The target is the U6 snRNA-associated Sm-like protein LSm8 from Neocallimastigaceae.

Target sequence: MANLQDYVDQHISVITNDGRVIIGVLKGYDQATNIILEHSVERIFRPTEGVESSELGLHIIRGDNIAIVGQIDVEEDESIDWSLVQANPILPVNYNLK

Starting antibody Fv, with heavy (HC) and light (LC) chains each numbered sequentially: VH: EVQLQQSGPELVKPGASVKISCKTSGYTYTSNAMYWVKQSLGKSLEWIGGNFIDFGVITYKQFFKGKATLTVDKSSSTAYMELRSLTSEDSAVYYCARWDFTDNADGFFWGQGTSVTVSS VL: DIVMTQSQKFMSTSVGDRVSVTCKSSQNVRNNLAWYQQKPGQSPKALIYSASNRQSGVPDHFTGSGSGTDFTLTISNVQSADLAEYFCQQYFNSLHTFGGGTKLEIK

Backbone model:
């Protein structure tokens, strides 16, 4: 079972249940698996325009909104010109009507 | 309801230190951040720093590094901010504010404020 | 840091008037914008969240509008009890920075 401790101080990618893609350095987590990221950026995918990057900086993601956590290869990630990438956004996972 | 009770007013001389307390009552057992905010007379609110208590993370705005030190005593549900090497520019009302990481970010729970006056 | 700017520091008005307090952010904060009222000697009180939603118990003559980088708090039919300072706050990230404030004075 993956342990969040192994990701501390690493660059990670988080996909939220509402379909957001957030990249940042994991600085900590709590008992509820809420996480705190530094230098975080949201990537907003658009089908007819390049990826928009929205700087979040210090950002908390609630544990109950985390769908996927993965470590990023920083060199590979930095080699991509995200402004040229066009793709559909990720749809919300199990999104329910309120 | 969560309530934050801050320590009383401080009148101090330049060069001294002060330690402001912020006690939480009505606490729900949720993760939180305790922010500290400065408000000088006639000026806006300035973010000093935050203690993200259960994460083991404390962050400061660059200007306040070395000026402020944030700590917490979990057993008494009391957060502290120490201000050192006080000058007249440190005279202000200081607030603690708690954020419980709710999905609807419809507010902080604010302390009542602590007035610090630095005079010769 | 996300810088929040309220260009008017003071506004003077009369009871019954309509005033608008503006706030600009240095980057897109979507609708993650709150408005606070602070009366003399008191801590801030939340009025508006998510740019346009009134907090429970807030009178309907307070209206928030805008999104992205440009936000407005409108106070219609100003009352003497509205004498206060008004701040915007972004909560797009966890650093929750504040605008410089606008003091509303009532003649």
């Amino acid at each position: 079972m993956a342990n969040l401790q192994d990701y501390v101080d690493q660059h990670i990618s988080v996909i939220t249940n509402d379909g957001r893609v957030i990249i940042g350095v994991l600085k900590g987590y709590d008992q509820a698996t809420n996480i705190i990221l530094e230098h975080s950026v949201e990537r907003i995918f658009r089908p007819t325009e390049g990826v928009e990057s929205s700087e979040l900086g210090l950002h908390i993601i609630r544990g109950d909104n985390i769908a996927i956590v993965g470590q990023i290869d920083v060199e590979e990630d930095e080699s991509i010109d995200w402004s040229l990438v066009q793709a559909n956004p990720i749809l919300p996972v199990n999104y329910n009507l309120k | 309801e969560v309530q934050l009770q801050q320590s009383g007013p401080e009148l101090v001389k330049p060069g001294a230190s002060v330690k402001i307390s912020c006690k939480t009552s009505g606490y729900t057992y949720t993760s939180n951040a305790m922010y500290w905010v400065k408000q000088s007379l006639g000026k806006s609110l300035e973010w000093i720093g935050g203690n993200f208590i259960d994460f083991g993370v404390i962050t400061y705005k660059q200007f306040f590094k070395g000026k402020a030190t944030l700590t917490v005593d979990k057993s008494s549900s009391t957060a502290y901010m120490e201000l050192r090497s006080l000058t007249s520019e440190d005279s202000a009302v200081y607030y603690c504010a708690r954020w419980d990481f709710t999905d609807n970010a419809d507010g902080f729970f604010w302390g009542q404020g602590t007035s610090v006056t630095v005079s010769s | 840091d996300i810088v929040m700017t309220q260009s008017q520091k003071f506004m003077s008005t009369s009871v019954g008037d309509r005033v608008s307090v503006t706030c600009k952010s240095s980057q897109n904060v979507r609708n993650n914008l709150a408005w606070y009222q602070q009366k003399p000697g008191q801590s801030p009180k939340a009025l508006i969240y998510s740019a346009s939603n009134r907090q429970s118990g807030v009178p309907d003559h307070f209206t928030g509008s805008g999104s992205g980088t440009d936000f407005t708090l409108t106070i219609s039919n100003v009352q003497s009890a509205d004498l206060a300072e008004y701040f915007c706050q972004q909560y797009f990230n966890s650093l929750h920075t504040f605008g410089g404030g606008t003091k509303l004075e009532i003649k």

All structures and effects on binding described here are computed predictions, not measurements.

## Variant 1

Where does HC N104T + LC F92N land in predicted binding relative to the parent sequence, here the starting design?

On par, so the parent sequence stays. LC Phe92 rests against target Leu56, whereas Asn92 loses that contact and makes a backbone hydrogen bond to target His59, which may compensate. HC position 104 has no stable contact either way.

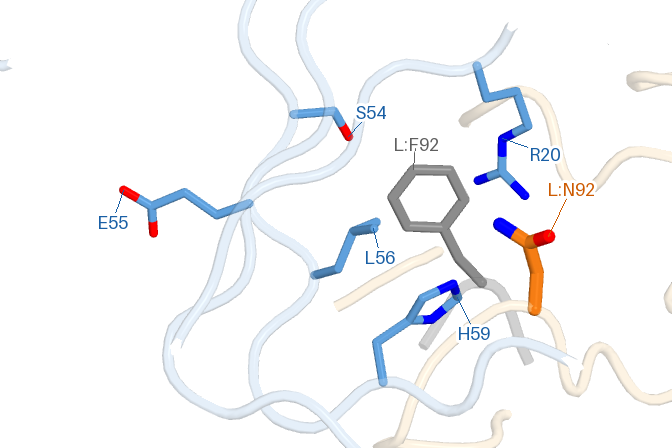
LC F92N near target Leu56 and His59, with the old side chain gray, the new one orange and target residues blue. Throughout, dashed lines are the polar contacts of just the one model drawn; the description keeps to bonds found in a majority of the models.

## Variant 2

Is predicted binding increased, decreased or unchanged by HC S31Y+F52L?

Decreased. In the parent sequence, HC Ser31 hydrogen-bonds to target Asp30, and HC Phe52 covers target Ile36, Leu58 and Ile60. The variant cannot be placed reliably, so crowding by tyrosine and poorer coverage by leucine are only possible explanations.

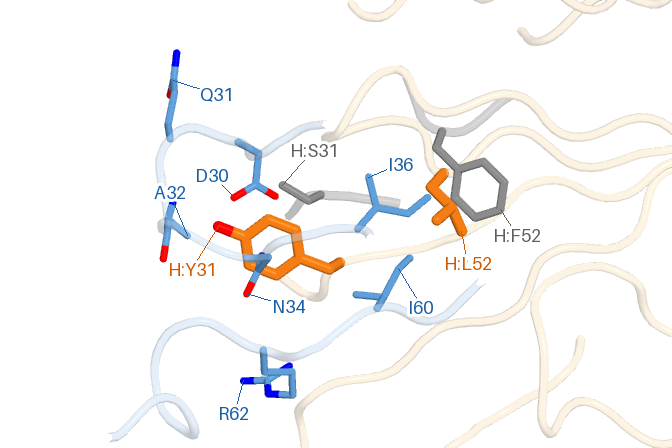
HC S31Y+F52L overlaid on the earlier pose, near target Asp30, Ile36 and Ile60.

## Variant 3

Does HC F55Y+D103E raise, lower or preserve modelled binding?

It lowers it sharply, leaving no dependable pose. HC Phe55 in CDR-H2 lies across target Tyr29, Asp30, Asn34, Ile35, Ile36 and Ile60, while HC Asp103 has no lasting contact. An added hydroxyl may fit that snug site badly, though neither mutation is tested alone.

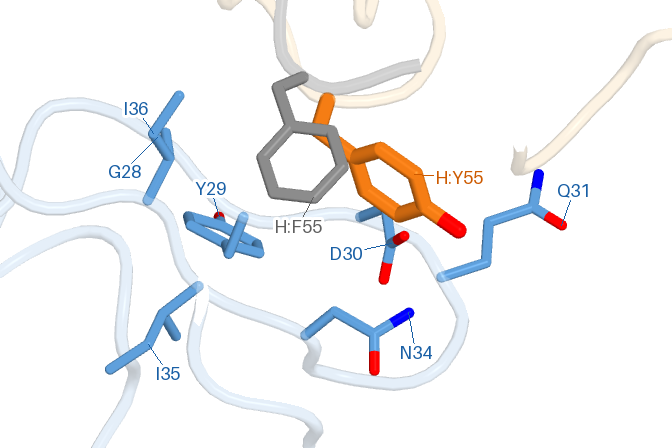
HC F55Y overlaid on the earlier pose, beside target Tyr29, Asp30 and Ile36.

## Variant 4

Is HC G107Y + LC S94A+H96L expected to bind more strongly or more weakly?

More strongly, and it becomes the parent sequence. LC Ala94 gives up serine's hydrogen bond to the target Ile60 backbone, but keeps the backbone pairing with target Leu58 and now packs against that residue. A methyl group plausibly suits this nonpolar spot. HC Tyr107 and LC Leu96 make no persistent target contact but could contribute indirectly.

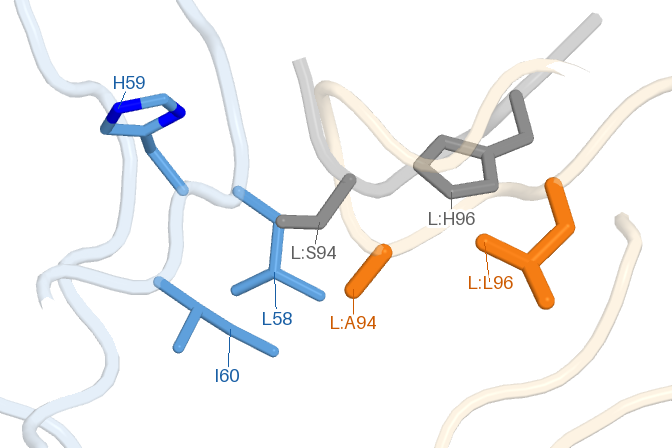
LC S94A+H96L with target Leu58, His59 and Ile60.

## Variant 5

Where do the predictions put HC N104T + LC N93L relative to the parent sequence?

About level, and it is not kept. LC Asn93 only grazes target Leu56, whereas leucine packs against it. HC Thr104 loses faint contacts with target Arg62 and Asp64. The extra nonpolar contact brings no evident net gain.

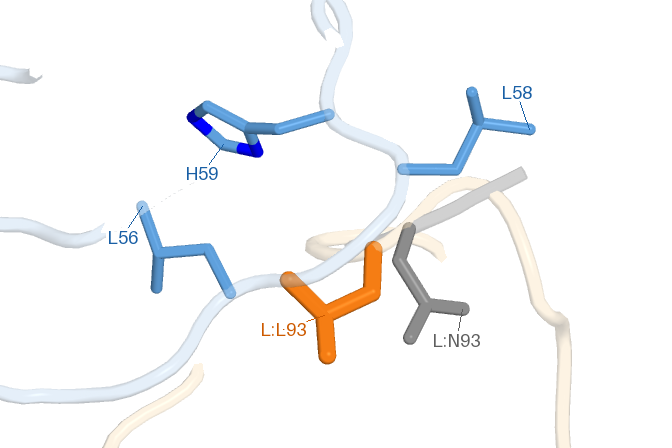
LC N93L beside target Leu56, Leu58 and His59.

## Variant 6

Does computed binding for HC F52T + LC F92K count as increased, decreased or unchanged?

Greatly decreased, with no trustworthy pose. Two rings disappear: HC Phe52 from target Ile36 and Ile60, and LC Phe92 from target Leu56 and His59. Since variant 1 tolerates losing the LC ring, the small threonine or the lysine's charge is the likelier cause.

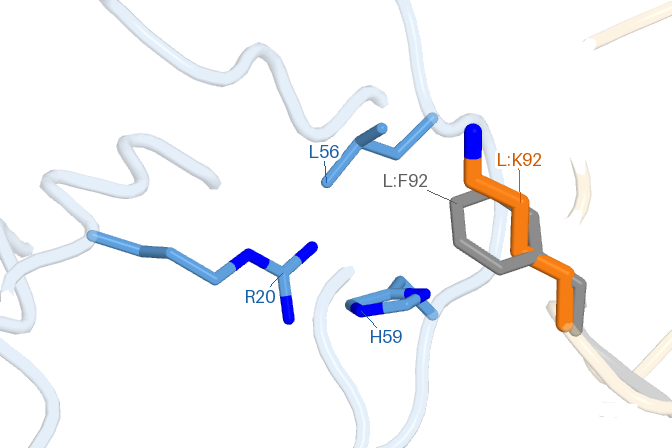
LC F92K overlaid on the earlier pose, near target Arg20, Leu56 and His59.

## Variant 7

Is HC F55L+F101L + LC R30F predicted to raise, lower or preserve binding?

To lower it. HC Leu55 misses target Gly28 and Ile35, which phenylalanine reaches, and HC Leu101 touches target Ile60 in place of Asn34 and Arg62. LC Phe30 loses arginine's salt bridge to target Asp18. Any of these losses could contribute.

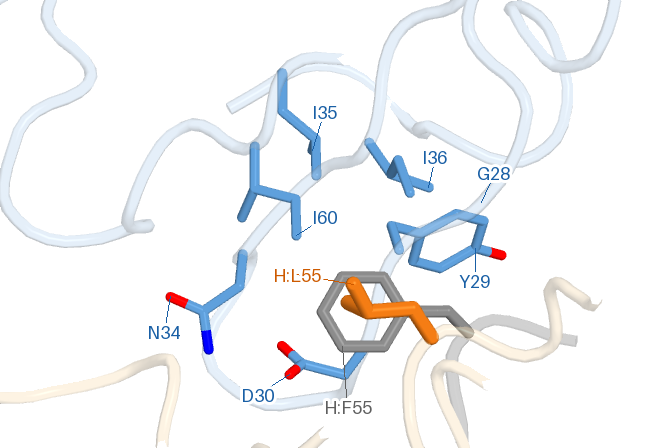
HC F55L with target Gly28, Tyr29, Ile35 and Ile36.

## Variant 8

Which word fits the predicted binding of HC D54E+A105I+D106G, stronger or weaker?

Weaker. Target Arg62 loses both its salt bridge with HC Asp106 and its backbone hydrogen bond with HC Ala105. HC position 54 stays at the fringe of target Tyr29 and Asp30, so the CDR-H3 changes seem the more probable cause.

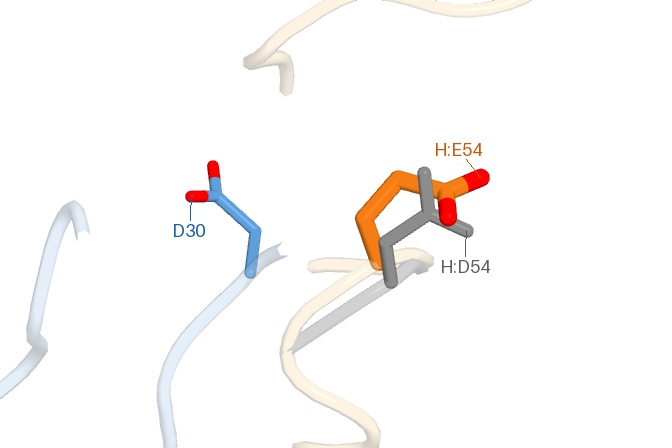
HC D54E near target Asp30.

## Variant 9

Where does HC A33L+N104S stand against the parent sequence in modelled binding?

Above it, and both mutations carry forward. HC Leu33 in CDR-H1 reaches target Ile60, which alanine does not, while HC Phe52 lets go of that residue. HC Ser104 drops marginal contacts with target Arg62 and Asp64. The new hydrophobic pairing is a plausible reason, though it is not isolated.

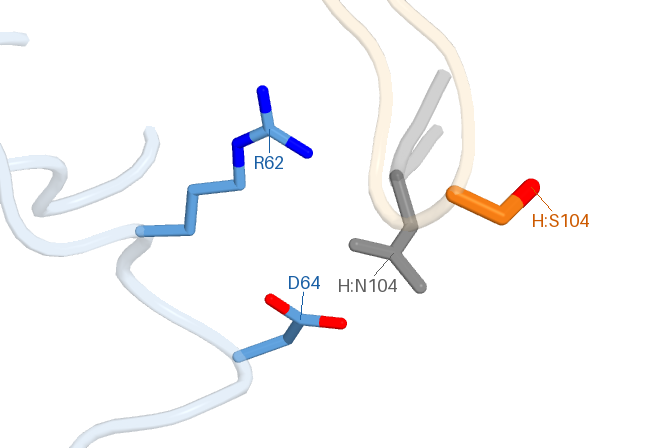
HC N104S with target Arg62 and Asp64.

## Variant 10

With HC F52A+A105V + LC R30I, is expected binding increased, decreased or unchanged?

Decreased by a wide margin. HC Ala52 cannot reach target Ile36, and HC Val57 loses it too. LC Ile30 gives up packing against target Arg20, while HC position 105 still just brushes target Arg62. LC hydrogen bonds to the backbone of target Glu55 and Leu56 also vanish, suggesting a broad loosening.

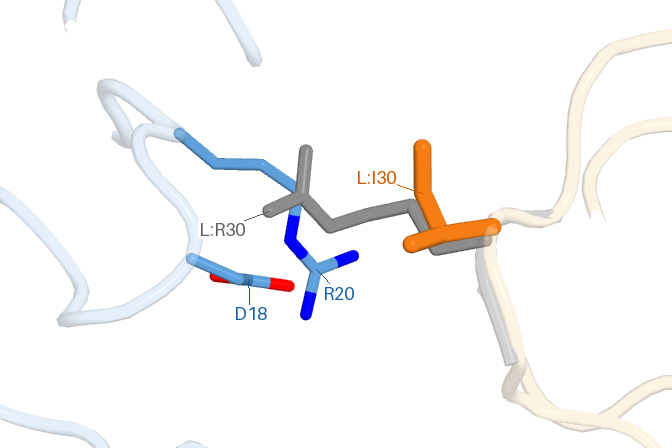
LC R30I near target Asp18 and Arg20, with the old binder overlaid on the new pose.

## Variant 11

Does HC I53V + LC N32D raise, lower or preserve predicted binding?

It raises it, giving a new parent sequence. Neither position touches the target consistently before or after, so the contacts do not explain the gain.

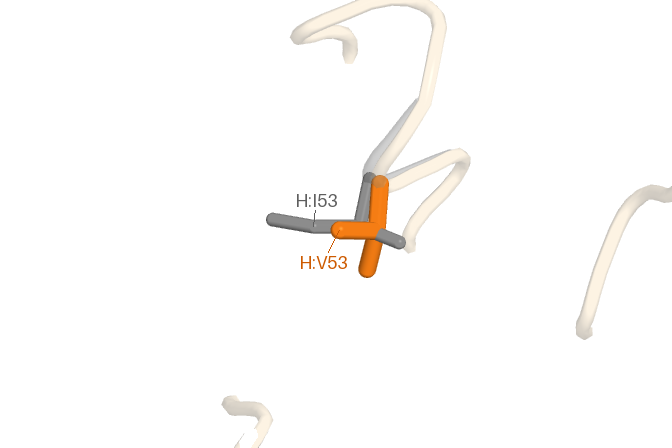
HC I53V, with no target residue close enough to draw.

## Variant 12

Is modelled binding stronger or weaker with HC V53I+F55L+S104D?

Weaker. HC Leu55 again falls short of target Gly28 and Ile35, suggesting that a flat ring covers this strand surface better. HC positions 53 and 104 form no stable contacts, though undoing I53V or adding a charge may also matter.

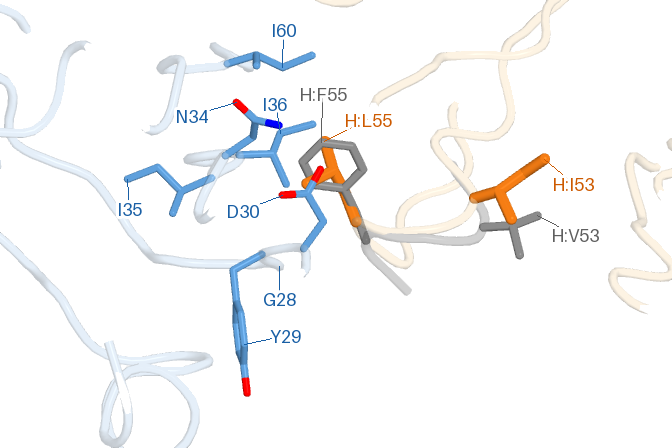
HC V53I+F55L with target Gly28, Tyr29, Ile35 and Ile36.

## Variant 13

Where is HC D103F+D106N predicted to land relative to the parent sequence?

Below it. HC Phe103 removes a like-charge pairing with target Asp64, but also the packing there. HC Asn106, similar in shape to aspartate but neutral, loses the salt bridge to target Arg62. Together with variant 8, this suggests that the charge at HC position 106 matters.

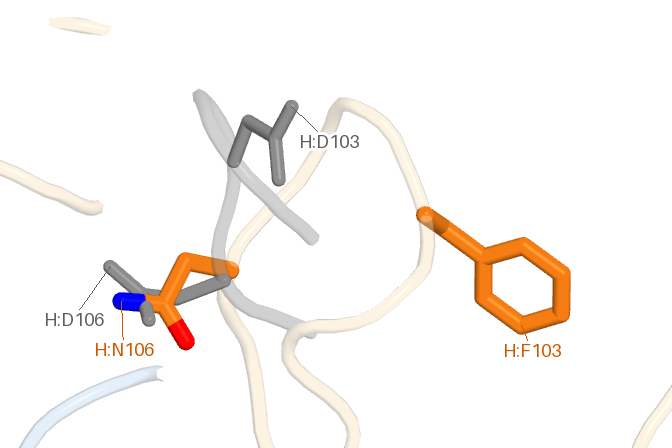
HC D103F+D106N, with the old binder overlaid on the new pose and no target residue near enough to draw.

## Variant 14

Does HC L33F + LC F92Y leave computed binding increased, decreased or unchanged?

Decreased. HC Phe33 loses leucine's contact with target Ile60, perhaps because the rigid ring fits poorly. LC Tyr92 keeps target Leu56 and the backbone hydrogen bond to target His59, but no longer packs against the histidine.

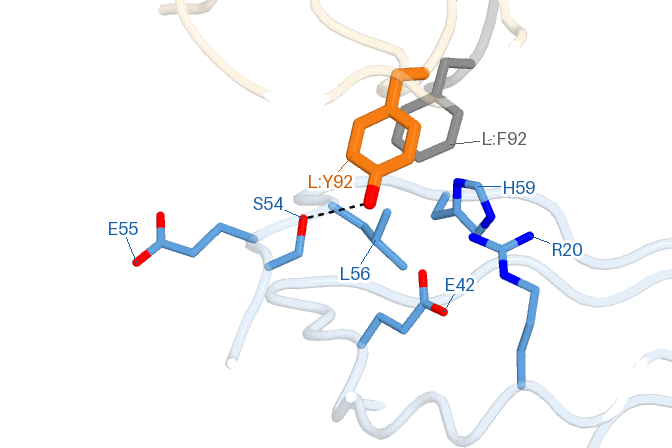
LC F92Y near target Arg20, Leu56 and His59.

## Variant 15

Is HC D100E + LC R30D expected to raise, lower or preserve binding?

To preserve it, and the parent sequence stays. LC Arg30 pairs with target Asp18 while lying close to the like-charged target Arg20. LC Asp30 pairs with that arginine instead, apparently an even trade of salt bridges. HC position 100 has no firm contact in either form.

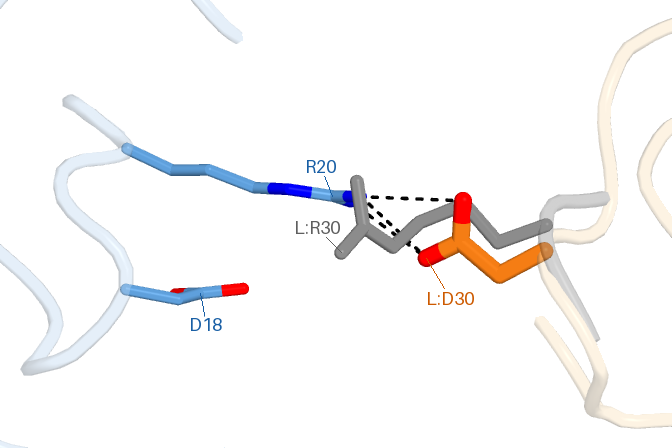
LC R30D with target Asp18 and Arg20.

## Variant 16

Which describes the predicted binding of LC R30D+Q55Y, stronger or weaker?

Neither; it is about equal and is not adopted. LC Asp30 again takes target Arg20 as its salt-bridge partner, and LC position 55 in CDR-L2 has no lasting contact as glutamine or tyrosine.

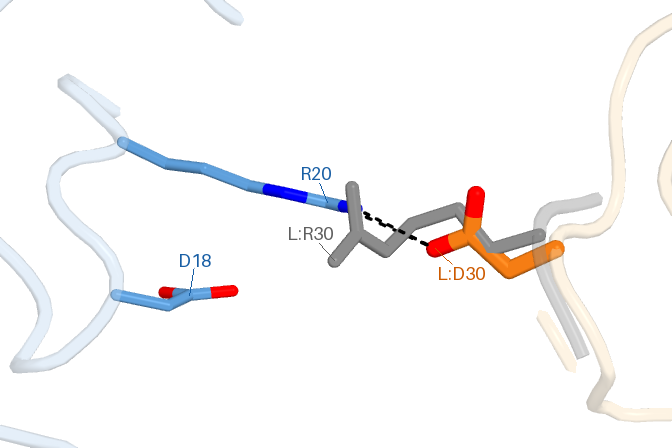
LC R30D beside target Asp18 and Arg20.

## Variant 17

Where does HC F101N+A105V sit relative to the parent sequence in computed binding?

Far below it, and its pose is uncertain. HC Phe101 lies against target Asn34 and Arg62, whereas HC Ala105 only skims that arginine. Small, polar asparagine probably cannot replace the ring, but valine may share the blame, since it also appears in variant 10.

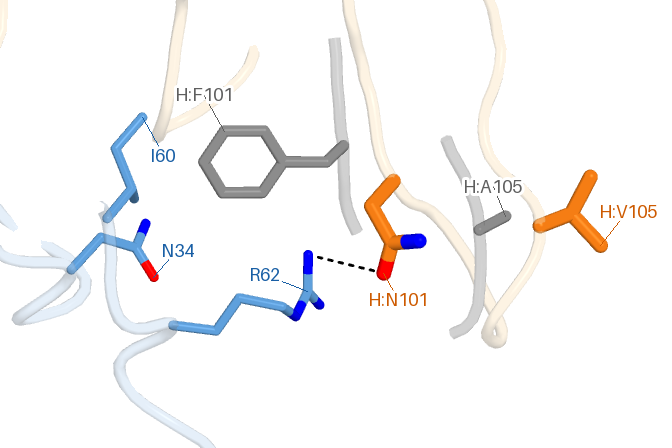
HC F101N+A105V near target Asn34, Ile60 and Arg62.

## Variant 18

Is predicted binding increased, decreased or unchanged by HC D100E + LC R30D+Q55Y?

Essentially unchanged, so the parent sequence stands. LC Asp30 swaps the salt bridge with target Asp18 for one with target Arg20, and the other two positions still do not engage the target.

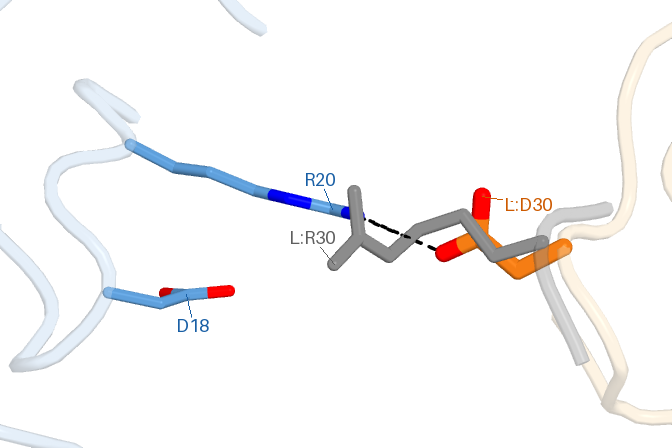
LC R30D alongside target Asp18 and Arg20.

## The resulting design

The best design is variant 11, which carries HC A33L+I53V+N104S+G107Y and LC N32D+S94A+H96L. It is predicted to bind far better than the starting design, with a confidently modelled interface.

Its sequence: VH: EVQLQQSGPELVKPGASVKISCKTSGYTYTSNLMYWVKQSLGKSLEWIGGNFVDFGVITYKQFFKGKATLTVDKSSSTAYMELRSLTSEDSAVYYCARWDFTDSADYFFWGQGTSVTVSS VL: DIVMTQSQKFMSTSVGDRVSVTCKSSQNVRNDLAWYQQKPGQSPKALIYSASNRQSGVPDHFTGSGSGTDFTLTISNVQSADLAEYFCQQYFNALLTFGGGTKLEIK

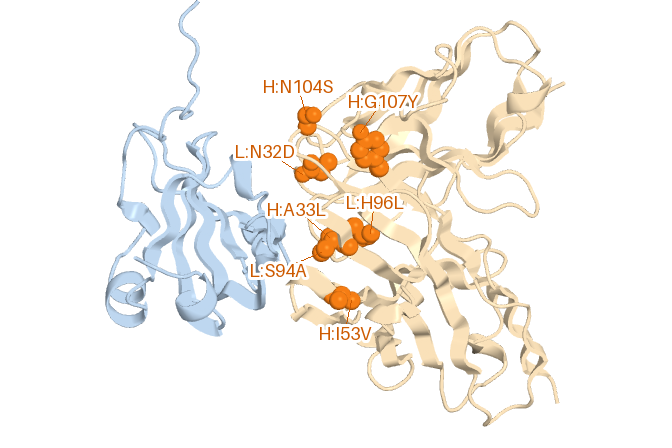
The whole final complex, with the target pale blue, the binder pale orange and side chains that differ from the start as orange spheres.

## What this target wants

The predictions favor nonpolar cover for the target's strands: HC Phe55 over target Gly28 to Asp30 and Asn34 to Ile36, HC Phe52 and Val57 on target Ile36, and HC Leu33 on target Ile60. A small LC Ala94 suits target Leu58, pairing with its backbone and packing against it. Around target Arg62, they favor a ring at HC position 101 and a negative charge at HC position 106.

There is more freedom in the LC, where position 30 accepts arginine or aspartate, each finding an opposite charge, and position 92 tolerates asparagine in the starting design.

The predictions argue against shrinking HC Phe52, Phe55 or Phe101, adding a hydroxyl to HC Phe55, placing a ring at HC position 33, neutralizing HC Asp106, or making LC position 30 nonpolar. Each of these changes comes with other mutations, so the patterns that recur across variants deserve the most weight.